Changing a nanobody against plasmid maintenance system killer

The target is plasmid maintenance system killer, from Chloroflexota.

Target sequence: MDVAFRSRRLQQRYERSAEATRSWGPDVGRRYIQRVESLFGADRIQDLYQVRAFDLHPLTGDRAGQYAMRLTGQMRLILTIDGDRNVTVEEVTDYHA

Starting nanobody, numbered sequentially along the chain: QVQLQESGGGLVQAGGSLRLSCAASGRTISTFIMGWYRQAPGKERELVATIFSSGYTVYADSVRGRFTIARDNAKNTVYLQMNSLNPEDTAVYYCNAKDISGGGSIKESYWGQGTQVTVSS

Structure prediction before any mutation:
Amino acid sequence: MDVAFRSRRLQQRYERSAEATRSWGPDVGRRYIQRVESLFGADRIQDLYQVRAFDLHPLTGDRAGQYAMRLTGQMRLILTIDGDRNVTVEEVTDYHA
Amino acid sequence: QVQLQESGGGLVQAGGSLRLSCAASGRTISTFIMGWYRQAPGKERELVATIFSSGYTVYADSVRGRFTIARDNAKNTVYLQMNSLNPEDTAVYYCNAKDISGGGSIKESYWGQGTQVTVSS
Repeated sequence: MDVAFRSRRLQQRYERSAEATRSWGPDVGRRYIQRVESLFGADRIQDLYQVRAFDLHPLTGDRAGQYAMRLTGQMRLILTIDGDRNVTVEEVTDYHA
Repeated sequence: QVQLQESGGGLVQAGGSLRLSCAASGRTISTFIMGWYRQAPGKERELVATIFSSGYTVYADSVRGRFTIARDNAKNTVYLQMNSLNPEDTAVYYCNAKDISGGGSIKESYWGQGTQVTVSS
């Protein structure tokens, strides 16, 4: 898929594992990189719904129009999706609300 | 430029196994995102499995625990071991290679011609 990053920092954290580790620790950082690689590697967003570990789903309320992908029990990767082949990496955040 | 050649498809009875191979030529694929996709008649092509240069793997739920993707960089080849096959696995299986060098944008994407897998009940 075509993957964009909301910020230069999000892109650097994907490109350099040390930056991801510094930002979120080794576990969340590693999973962030794996999830972003999976976005690049997928043909369409529908392919990622087939991966249970990702728990890809739309968000509601104040985050309506956004999607979450599971990194850990507490941490989520937030995405916006345009069509079936364009995705923007928006942020990594704590999902416990 | 990368050329992908699938092999190993065929007719197998339910409960059986097959191993698909995808041999790449033209360039080394050690840094590529490699994947297997399948398309059954009247359906859209769907992801089966992906392997990343790191060795990380992703599987569709429908094949998890039954199929294994593996990469052999020395042979420039990717495999799909398919166990416990059932008639719903009947499809044309395609190998895919994606080069995402230079900051994560897909530079190039390549597809093989496909290999038929038919699982009889």

All structures and outcomes here come from comparing computed models, and none is measured.

How does Ile33Ala + Phe52Tyr + Tyr56Phe + Lys98Glu compare with the starting nanobody? In CDR1, Ile33 rests on target Phe40 and Gly41. In CDR2, Phe52 lies against target Glu37 and Ser38, while Tyr56 contacts target Gln34 and hydrogen-bonds to Arg35. In CDR3, Lys98 touches target Gly41 and hydrogen-bonds to its backbone.

Result: The mutant ranks far worse, so the starting design remains the running best. It cannot be placed reliably on the target. Altering four contact residues together probably removes too much support, though no one change can be blamed.

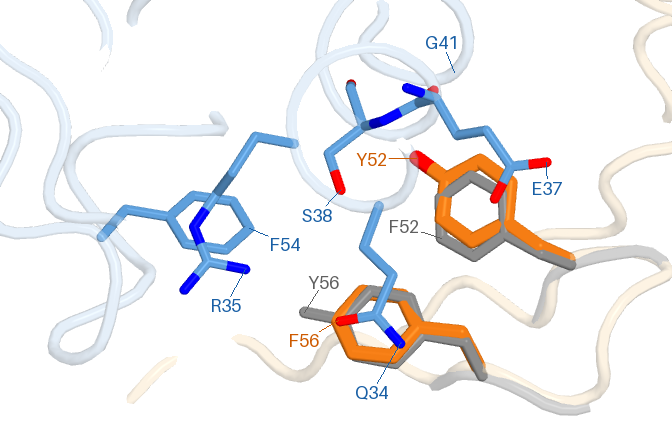
Tyr56Phe and Phe52Tyr are overlaid on the earlier pose near target Gln34, Arg35, Glu37 and Ser38, with old side chains gray, new ones orange and target residues blue. Each close-up shows one of several predicted models, with close polar atoms joined by dashes; the discussion ignores those that don't recur across predictions.

What does Gly103Thr do? This CDR3 glycine only grazes target Gln11 and Glu15.

Result: The ranking is about the same, and the change is not kept. Thr103 brushes target Glu15 and Phe40. Elsewhere, binder Ile33 loses its packing against target Phe40, and binder Tyr37 its hydrogen bond to the backbone of target Gly41. A small side chain seems to fit at 103 without finding much to grip.

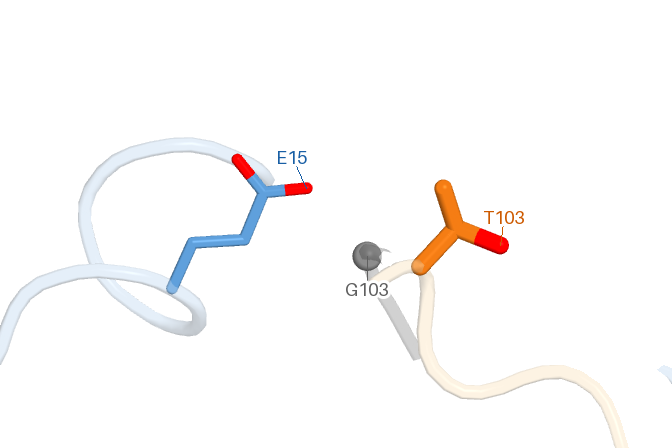
Gly103Thr is shown with target Glu15.

What happens with Tyr59Thr + Gly103Asp? Tyr59, in CDR2, makes faint contact with target Gln50 and Val51, as Gly103 does with target Gln11 and Glu15.

Result: This pair ranks far worse and is dropped. The model gives no dependable pose from which to read contacts. An aspartate near target Glu15 could be repelled, and losing the ring at 59 could unsettle the nanobody, but these possibilities cannot be separated.

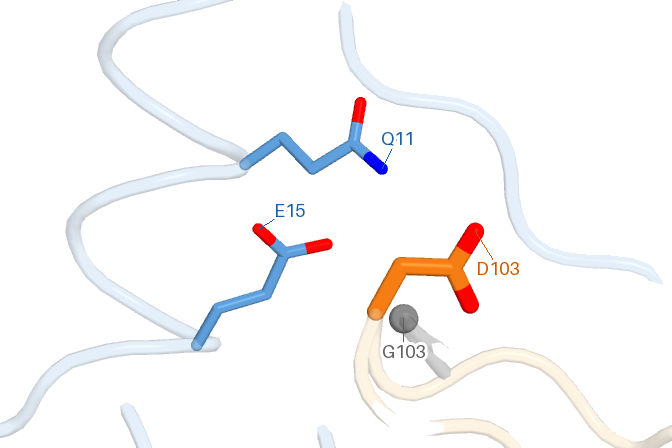
Gly103Asp is laid onto the earlier pose beside target Gln11 and Glu15.

How does Phe52Ile + Tyr59His + Gly103Phe + Ser105Thr fare? Phe52 sits against target Glu37 and Ser38. The others touch only lightly: Tyr59 at target Gln50 and Val51, Gly103 at target Gln11 and Glu15, and Ser105, in CDR3, at target Phe40.

Result: It ranks worse, and the running best stands. Ile52 contacts target Gln34 and Glu37, and Phe103 lies against target Tyr14 and Glu15, while His59 and Thr105 stay marginal. Binder Ile33 gains contact with target Glu37, and binder Gly104 forms a backbone hydrogen bond with target Val3. However, binder Arg64 comes close to target Arg52. Repulsion between these positive charges, or the missing ring at 52, may outweigh the added contacts.

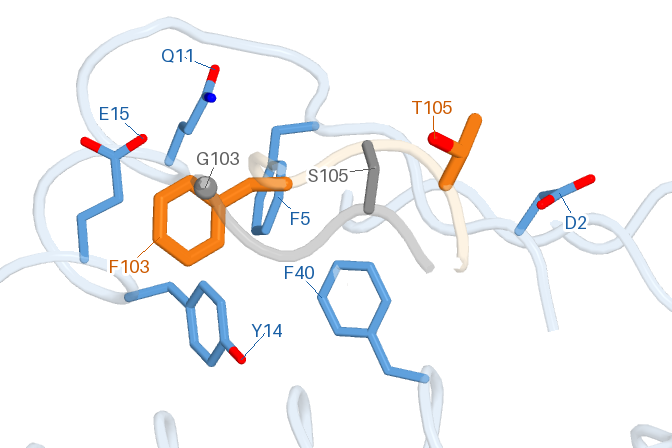
Gly103Phe and Ser105Thr appear with target Asp2, Tyr14, Glu15 and Phe40.

What follows from Ile33Tyr + Tyr56His + Gly103Tyr + Gly104Ile? Ile33 rests on target Phe40 and Gly41, and Tyr56 engages target Gln34 and Arg35. In CDR3, Gly103 skims target Gln11 and Glu15, and Gly104 skims target Tyr14 and Phe40.

Result: Ranking far worse, the mutant is set aside. Its position on the target is uncertain. Tyrosine may be too bulky at 33, where the nanobody closely approaches target Gly41, but the other changes could equally be responsible.

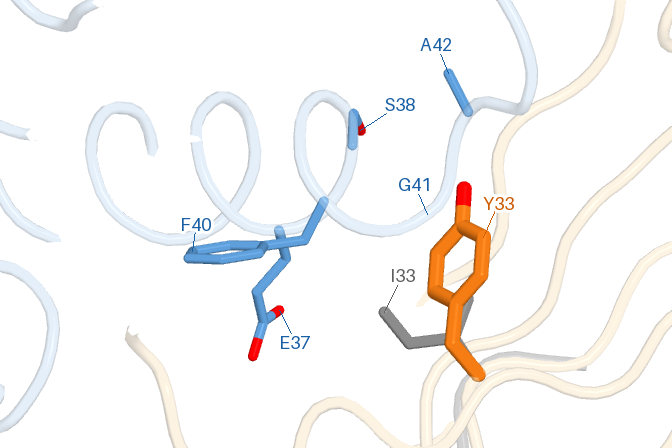
Ile33Tyr is shown among target Glu37, Ser38, Phe40, Gly41 and Ala42.

What does Tyr56Phe do alone? The tyrosine lies against target Gln34 and hydrogen-bonds to target Arg35, and phenylalanine is the same ring without the hydroxyl.

Result: The mutant ranks worse, so Tyr56 stays. Phe56 still contacts target Gln34, but the bond to Arg35 is gone, and binder Ile33 slips off target Phe40. The hydroxyl appears useful on this polar stretch of target helix, whether through a particular bond or through how the ring is seated.

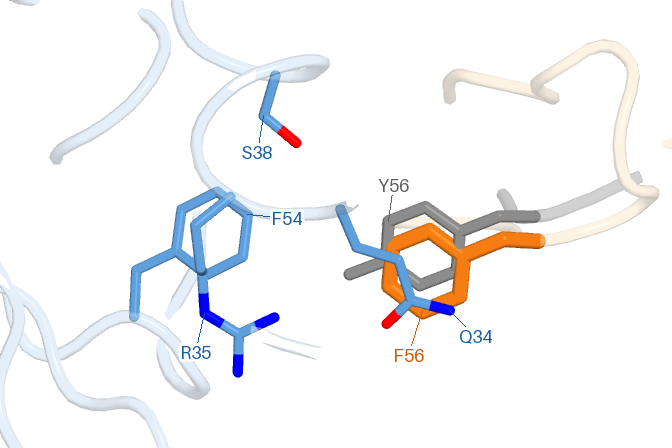
Tyr56Phe is drawn with target Gln34, Arg35, Ser38 and Phe54.

Where does Ile106Val land? Ile106, in CDR3, leans on target Phe40, and valine is one carbon smaller.

Result: It ranks roughly level with the running best and is not adopted. Val106 only just reaches target Met1 and Phe40, while the backbone of binder Arg45 gains a hydrogen bond to target Arg44. The lost packing may be minor, or the new bond may offset it.

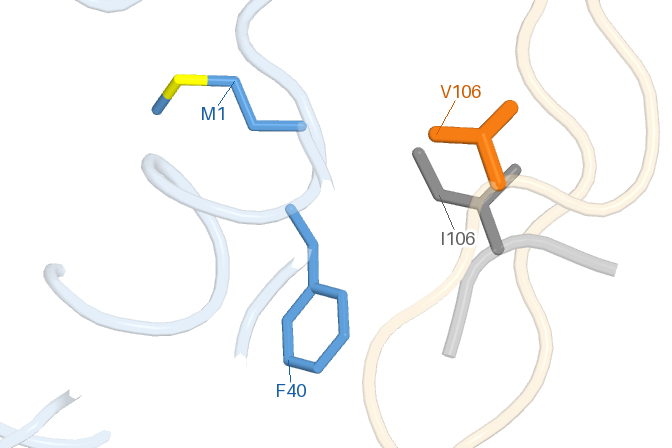
Ile106Val is shown near target Met1 and Phe40.

What is the effect of Ser109Asn? This CDR3 serine has no consistent contact with the target.

Result: The mutant ranks better and becomes the running best. Asn109 lightly touches target Asp43. Hydrogen bonds also appear between the backbone of binder Arg45 and target Arg44, and between the backbones of binder Gly104 and target Val3. Since its own contact is so light, the longer polar side chain may act indirectly, by adjusting how the loop sits.

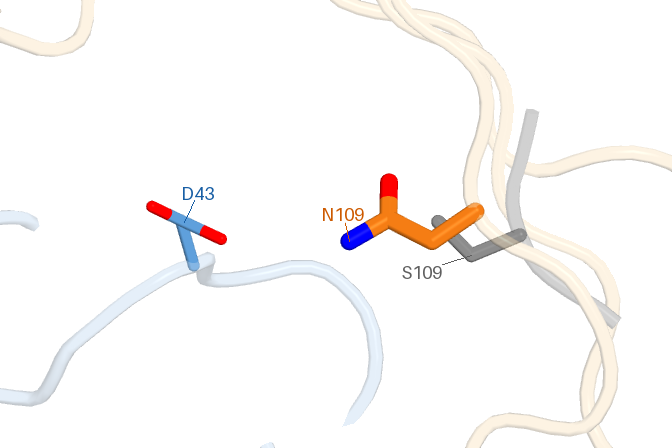
Ser109Asn appears beside target Asp43.

With Asn109 in place, how does Phe52Ile + Tyr56Lys + Gly102Tyr + Gly104Asn do? Phe52 contacts target Glu37 and Ser38, and Tyr56 contacts target Gln34. In CDR3, Gly102 grazes target Gln11 and Glu15, and Gly104 has its backbone bond with target Val3.

Result: The combination ranks far worse and is discarded. No trustworthy pose emerges. Removing both aromatic rings from the CDR2 contact patch is a plausible cause, especially as lysine could bring a positive charge near target Arg35, but the glycine replacements may contribute.

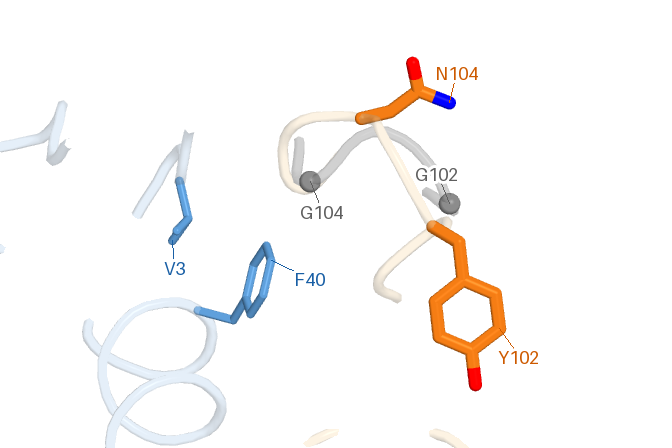
Gly104Asn and Gly102Tyr are overlaid on the earlier pose with target Val3 and Phe40.

What does Tyr56Phe do in the design carrying Asn109? Here Tyr56 lies against target Gln34 without a hydrogen bond to Arg35.

Result: Again it ranks worse, and tyrosine is retained. Phe56 keeps the contact with target Gln34, but binder Ile33 loses target Phe40 and binder Gly104 loses its bond with target Val3. The Arg35 bond therefore cannot be the whole explanation for preferring tyrosine. In both backgrounds, the hydroxyl may help seat the nanobody on a polar surface.

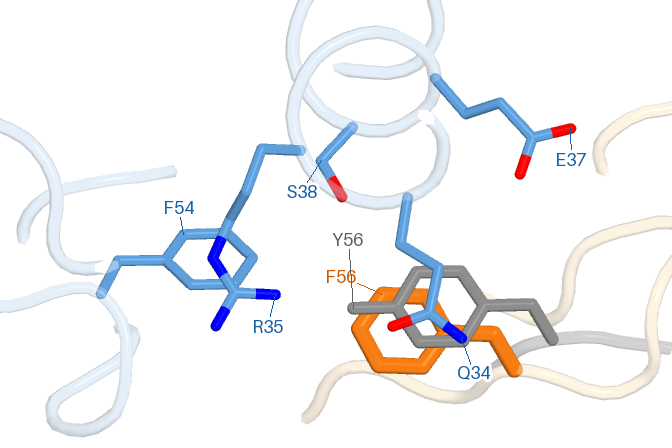
Tyr56Phe is shown with target Gln34, Arg35, Glu37, Ser38 and Phe54.

How does Val58Leu + Tyr59Asp compare? Val58, in CDR2, nestles against the hydrophobic target residues Val51 and Phe54, while Tyr59 brushes target Gln50 and Val51.

Result: The pair ranks far worse, and neither change is kept. Both new residues touch the same partners as before, so local contacts do not explain the size of the drop. Farther away, binder Ile33 loses target Phe40, and binder Tyr37 loses its hydrogen bond to the backbone of target Asp43. Extra bulk at 58 or the new charge at 59 might nudge the whole contact face.

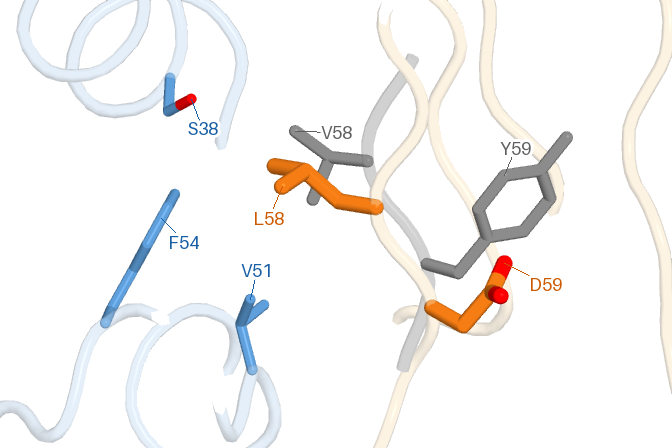
Val58Leu and Tyr59Asp are drawn with target Ser38, Val51 and Phe54.

What comes of Phe32Trp + Ser101Asp + Gly104Leu + Ser105Arg? Phe32 in CDR1 and Ser101 in CDR3 make no lasting target contact. Gly104 bonds through its backbone with target Val3, and Ser105 skims target Asp2 and Phe40.

Result: This mutant ranks better, and all four changes enter the running best. In place of the bond with target Val3, Leu104 settles against target Gln11, Tyr14 and Glu15, and the backbone of binder Gly103 hydrogen-bonds to target Tyr14. Trp32 and Asp101 find no steady partner, Arg105 only grazes target Phe40, and binder Ile33 loses its packing there. Leucine covering the tyrosine ring and nearby side-chain carbons is a plausible benefit, although its share is not isolated.

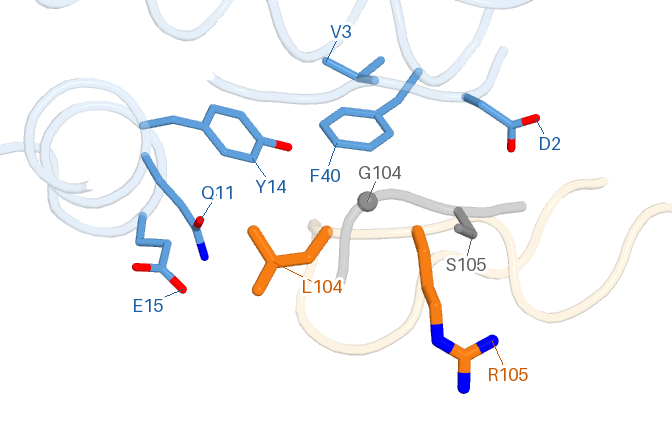
Gly104Leu and Ser105Arg appear with target Asp2, Val3, Gln11, Tyr14, Glu15 and Phe40.

What does Gly103Ser + Leu104Gly do to this design? The Gly103 backbone bonds to target Tyr14, and Leu104 covers target Gln11, Tyr14 and Glu15.

Result: It ranks worse, leaving the running best unchanged. The pose shifts, and both residues exchange those contacts for a faint touch on target Phe40. Because Trp32, Asp101 and Arg105 are still present, this supports a role for the leucine, though the serine could also be costly.

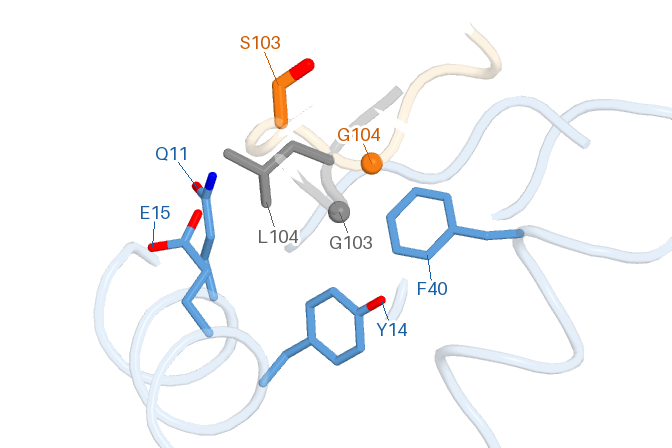
Leu104Gly and Gly103Ser are shown with target Gln11, Tyr14, Glu15 and Phe40.

How does Ile33Ser + Phe52Tyr + Ile100Leu + Gly103Glu turn out? Ile33 rests on target Gly41, and Phe52 on target Glu37 and Ser38. In CDR3, Ile100 just reaches target Phe40, and the Gly103 backbone bonds to target Tyr14.

Result: A far worse ranking rules the mutant out, and its placement is too uncertain to interpret. Serine removes hydrophobic bulk at 33, and glutamate could put a negative charge near target Glu15. Either might hurt, but neither is tested alone.

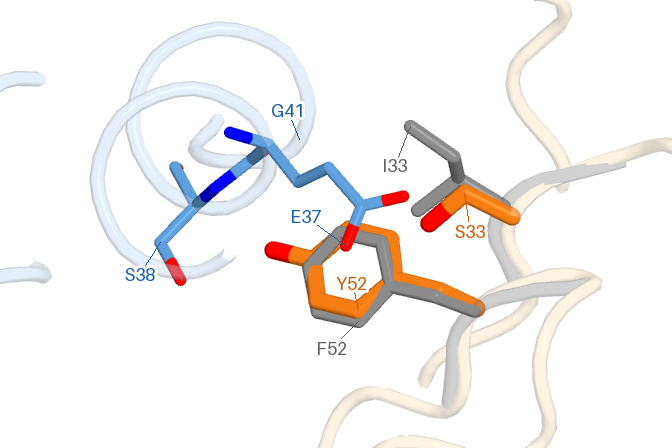
Phe52Tyr and Ile33Ser are laid onto the earlier pose near target Glu37, Ser38 and Gly41.

What happens with Gly102Gln + Glu108Asp? Neither of these CDR3 residues has a steady target contact in the running best.

Result: The pair ranks better and is carried forward. Gln102 brushes target Glu15, and Asp108 has no regular partner. Elsewhere, binder Leu104 extends its packing to target Phe5, binder Ile33 regains target Phe40, and binder Tyr37 gains a hydrogen bond to the backbone of target Gly41. Binder Gly103 loses its bond to target Tyr14. The benefit is probably indirect, through the shape of CDR3, and cannot be assigned to either change.

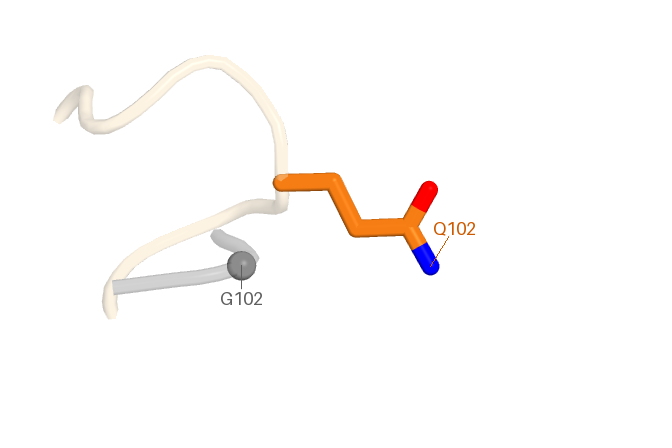
Gly102Gln is shown with no target residue near enough to draw.

Where does Phe52Lys + Tyr56His + Leu104Ser + Ile106Val stand? Phe52 contacts target Glu37 and Ser38, and Tyr56 contacts target Gln34. Leu104 lies among target Phe5, Gln11, Tyr14, Glu15 and Phe40, and Ile106 rests on target Met1.

Result: The mutant ranks far worse and is not kept. It adopts a different pose, in which Lys52 forms a salt bridge with target Glu37, lies against target Tyr14 and Glu15, and hydrogen-bonds to the Tyr14 backbone. His56 grazes target Ser17, while Ser104 and Val106 lose steady contact. Stripping so much nonpolar surface likely undoes the original fit, and the new salt bridge does not compensate.

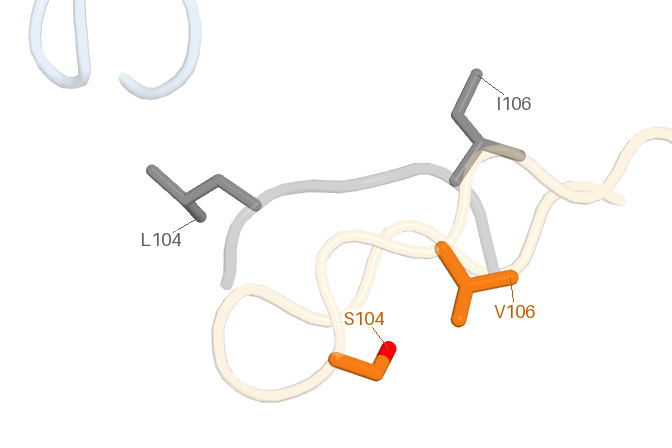
Leu104Ser and Ile106Val are shown with the old binder laid onto the new pose and no target residue near enough to draw.

The overall best design carries Phe32Trp + Ser101Asp + Gly102Gln + Gly104Leu + Ser105Arg + Glu108Asp + Ser109Asn. It ranks far better than the start, and its interface is predicted with confidence.

Final sequence: QVQLQESGGGLVQAGGSLRLSCAASGRTISTWIMGWYRQAPGKERELVATIFSSGYTVYADSVRGRFTIARDNAKNTVYLQMNSLNPEDTAVYYCNAKDIDQGLRIKDNYWGQGTQVTVSS

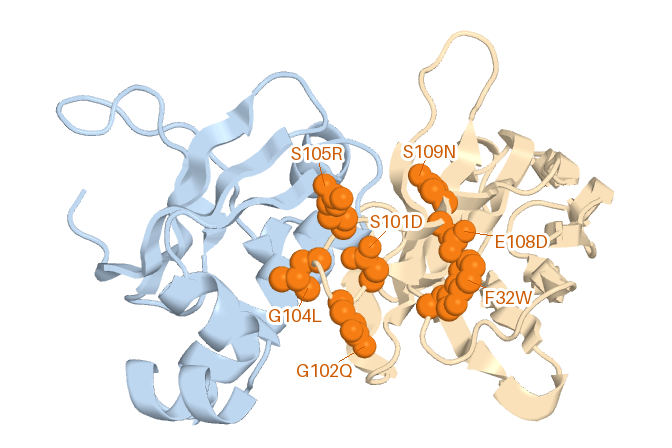
The whole final complex shows the target in pale blue and the binder in pale orange, with side chains that differ from the start as orange spheres.

Against this target, the predictions favor hydrophobic side chains around target Phe40, supplied by binder Ile33, Ile100 and Leu104. The leucine also reaches target Phe5 and the helix bearing Tyr14, while binder Ile106 covers target Met1. In CDR2 they favor keeping Phe52 against target Glu37 and Ser38, Val58 against target Val51 and Phe54, and tyrosine over phenylalanine at 56, beside target Gln34.

They also favor polar partners along the target's 41 to 44 stretch: binder Lys98 and Tyr37 bonding to its backbone, binder Glu44 and Arg45 engaging target Arg44, and asparagine at binder position 109 near target Asp43. In the framework, Asp61 pairs with target Arg52, Leu47 contacts target Asp47, and Trp111 contacts target Asp43, although no mutant tests the framework.

The predictions argue against removing the Tyr56 hydroxyl or replacing several established contact residues at once. Acidic residues at binder positions 59 and 103, and replacements of Ile33 or Phe52, appear only in worse-ranking combinations, so they are suspect without being individually proven harmful. The favored route keeps the contacting residues of CDR1 and CDR2 and refines the loosely engaged parts of CDR3.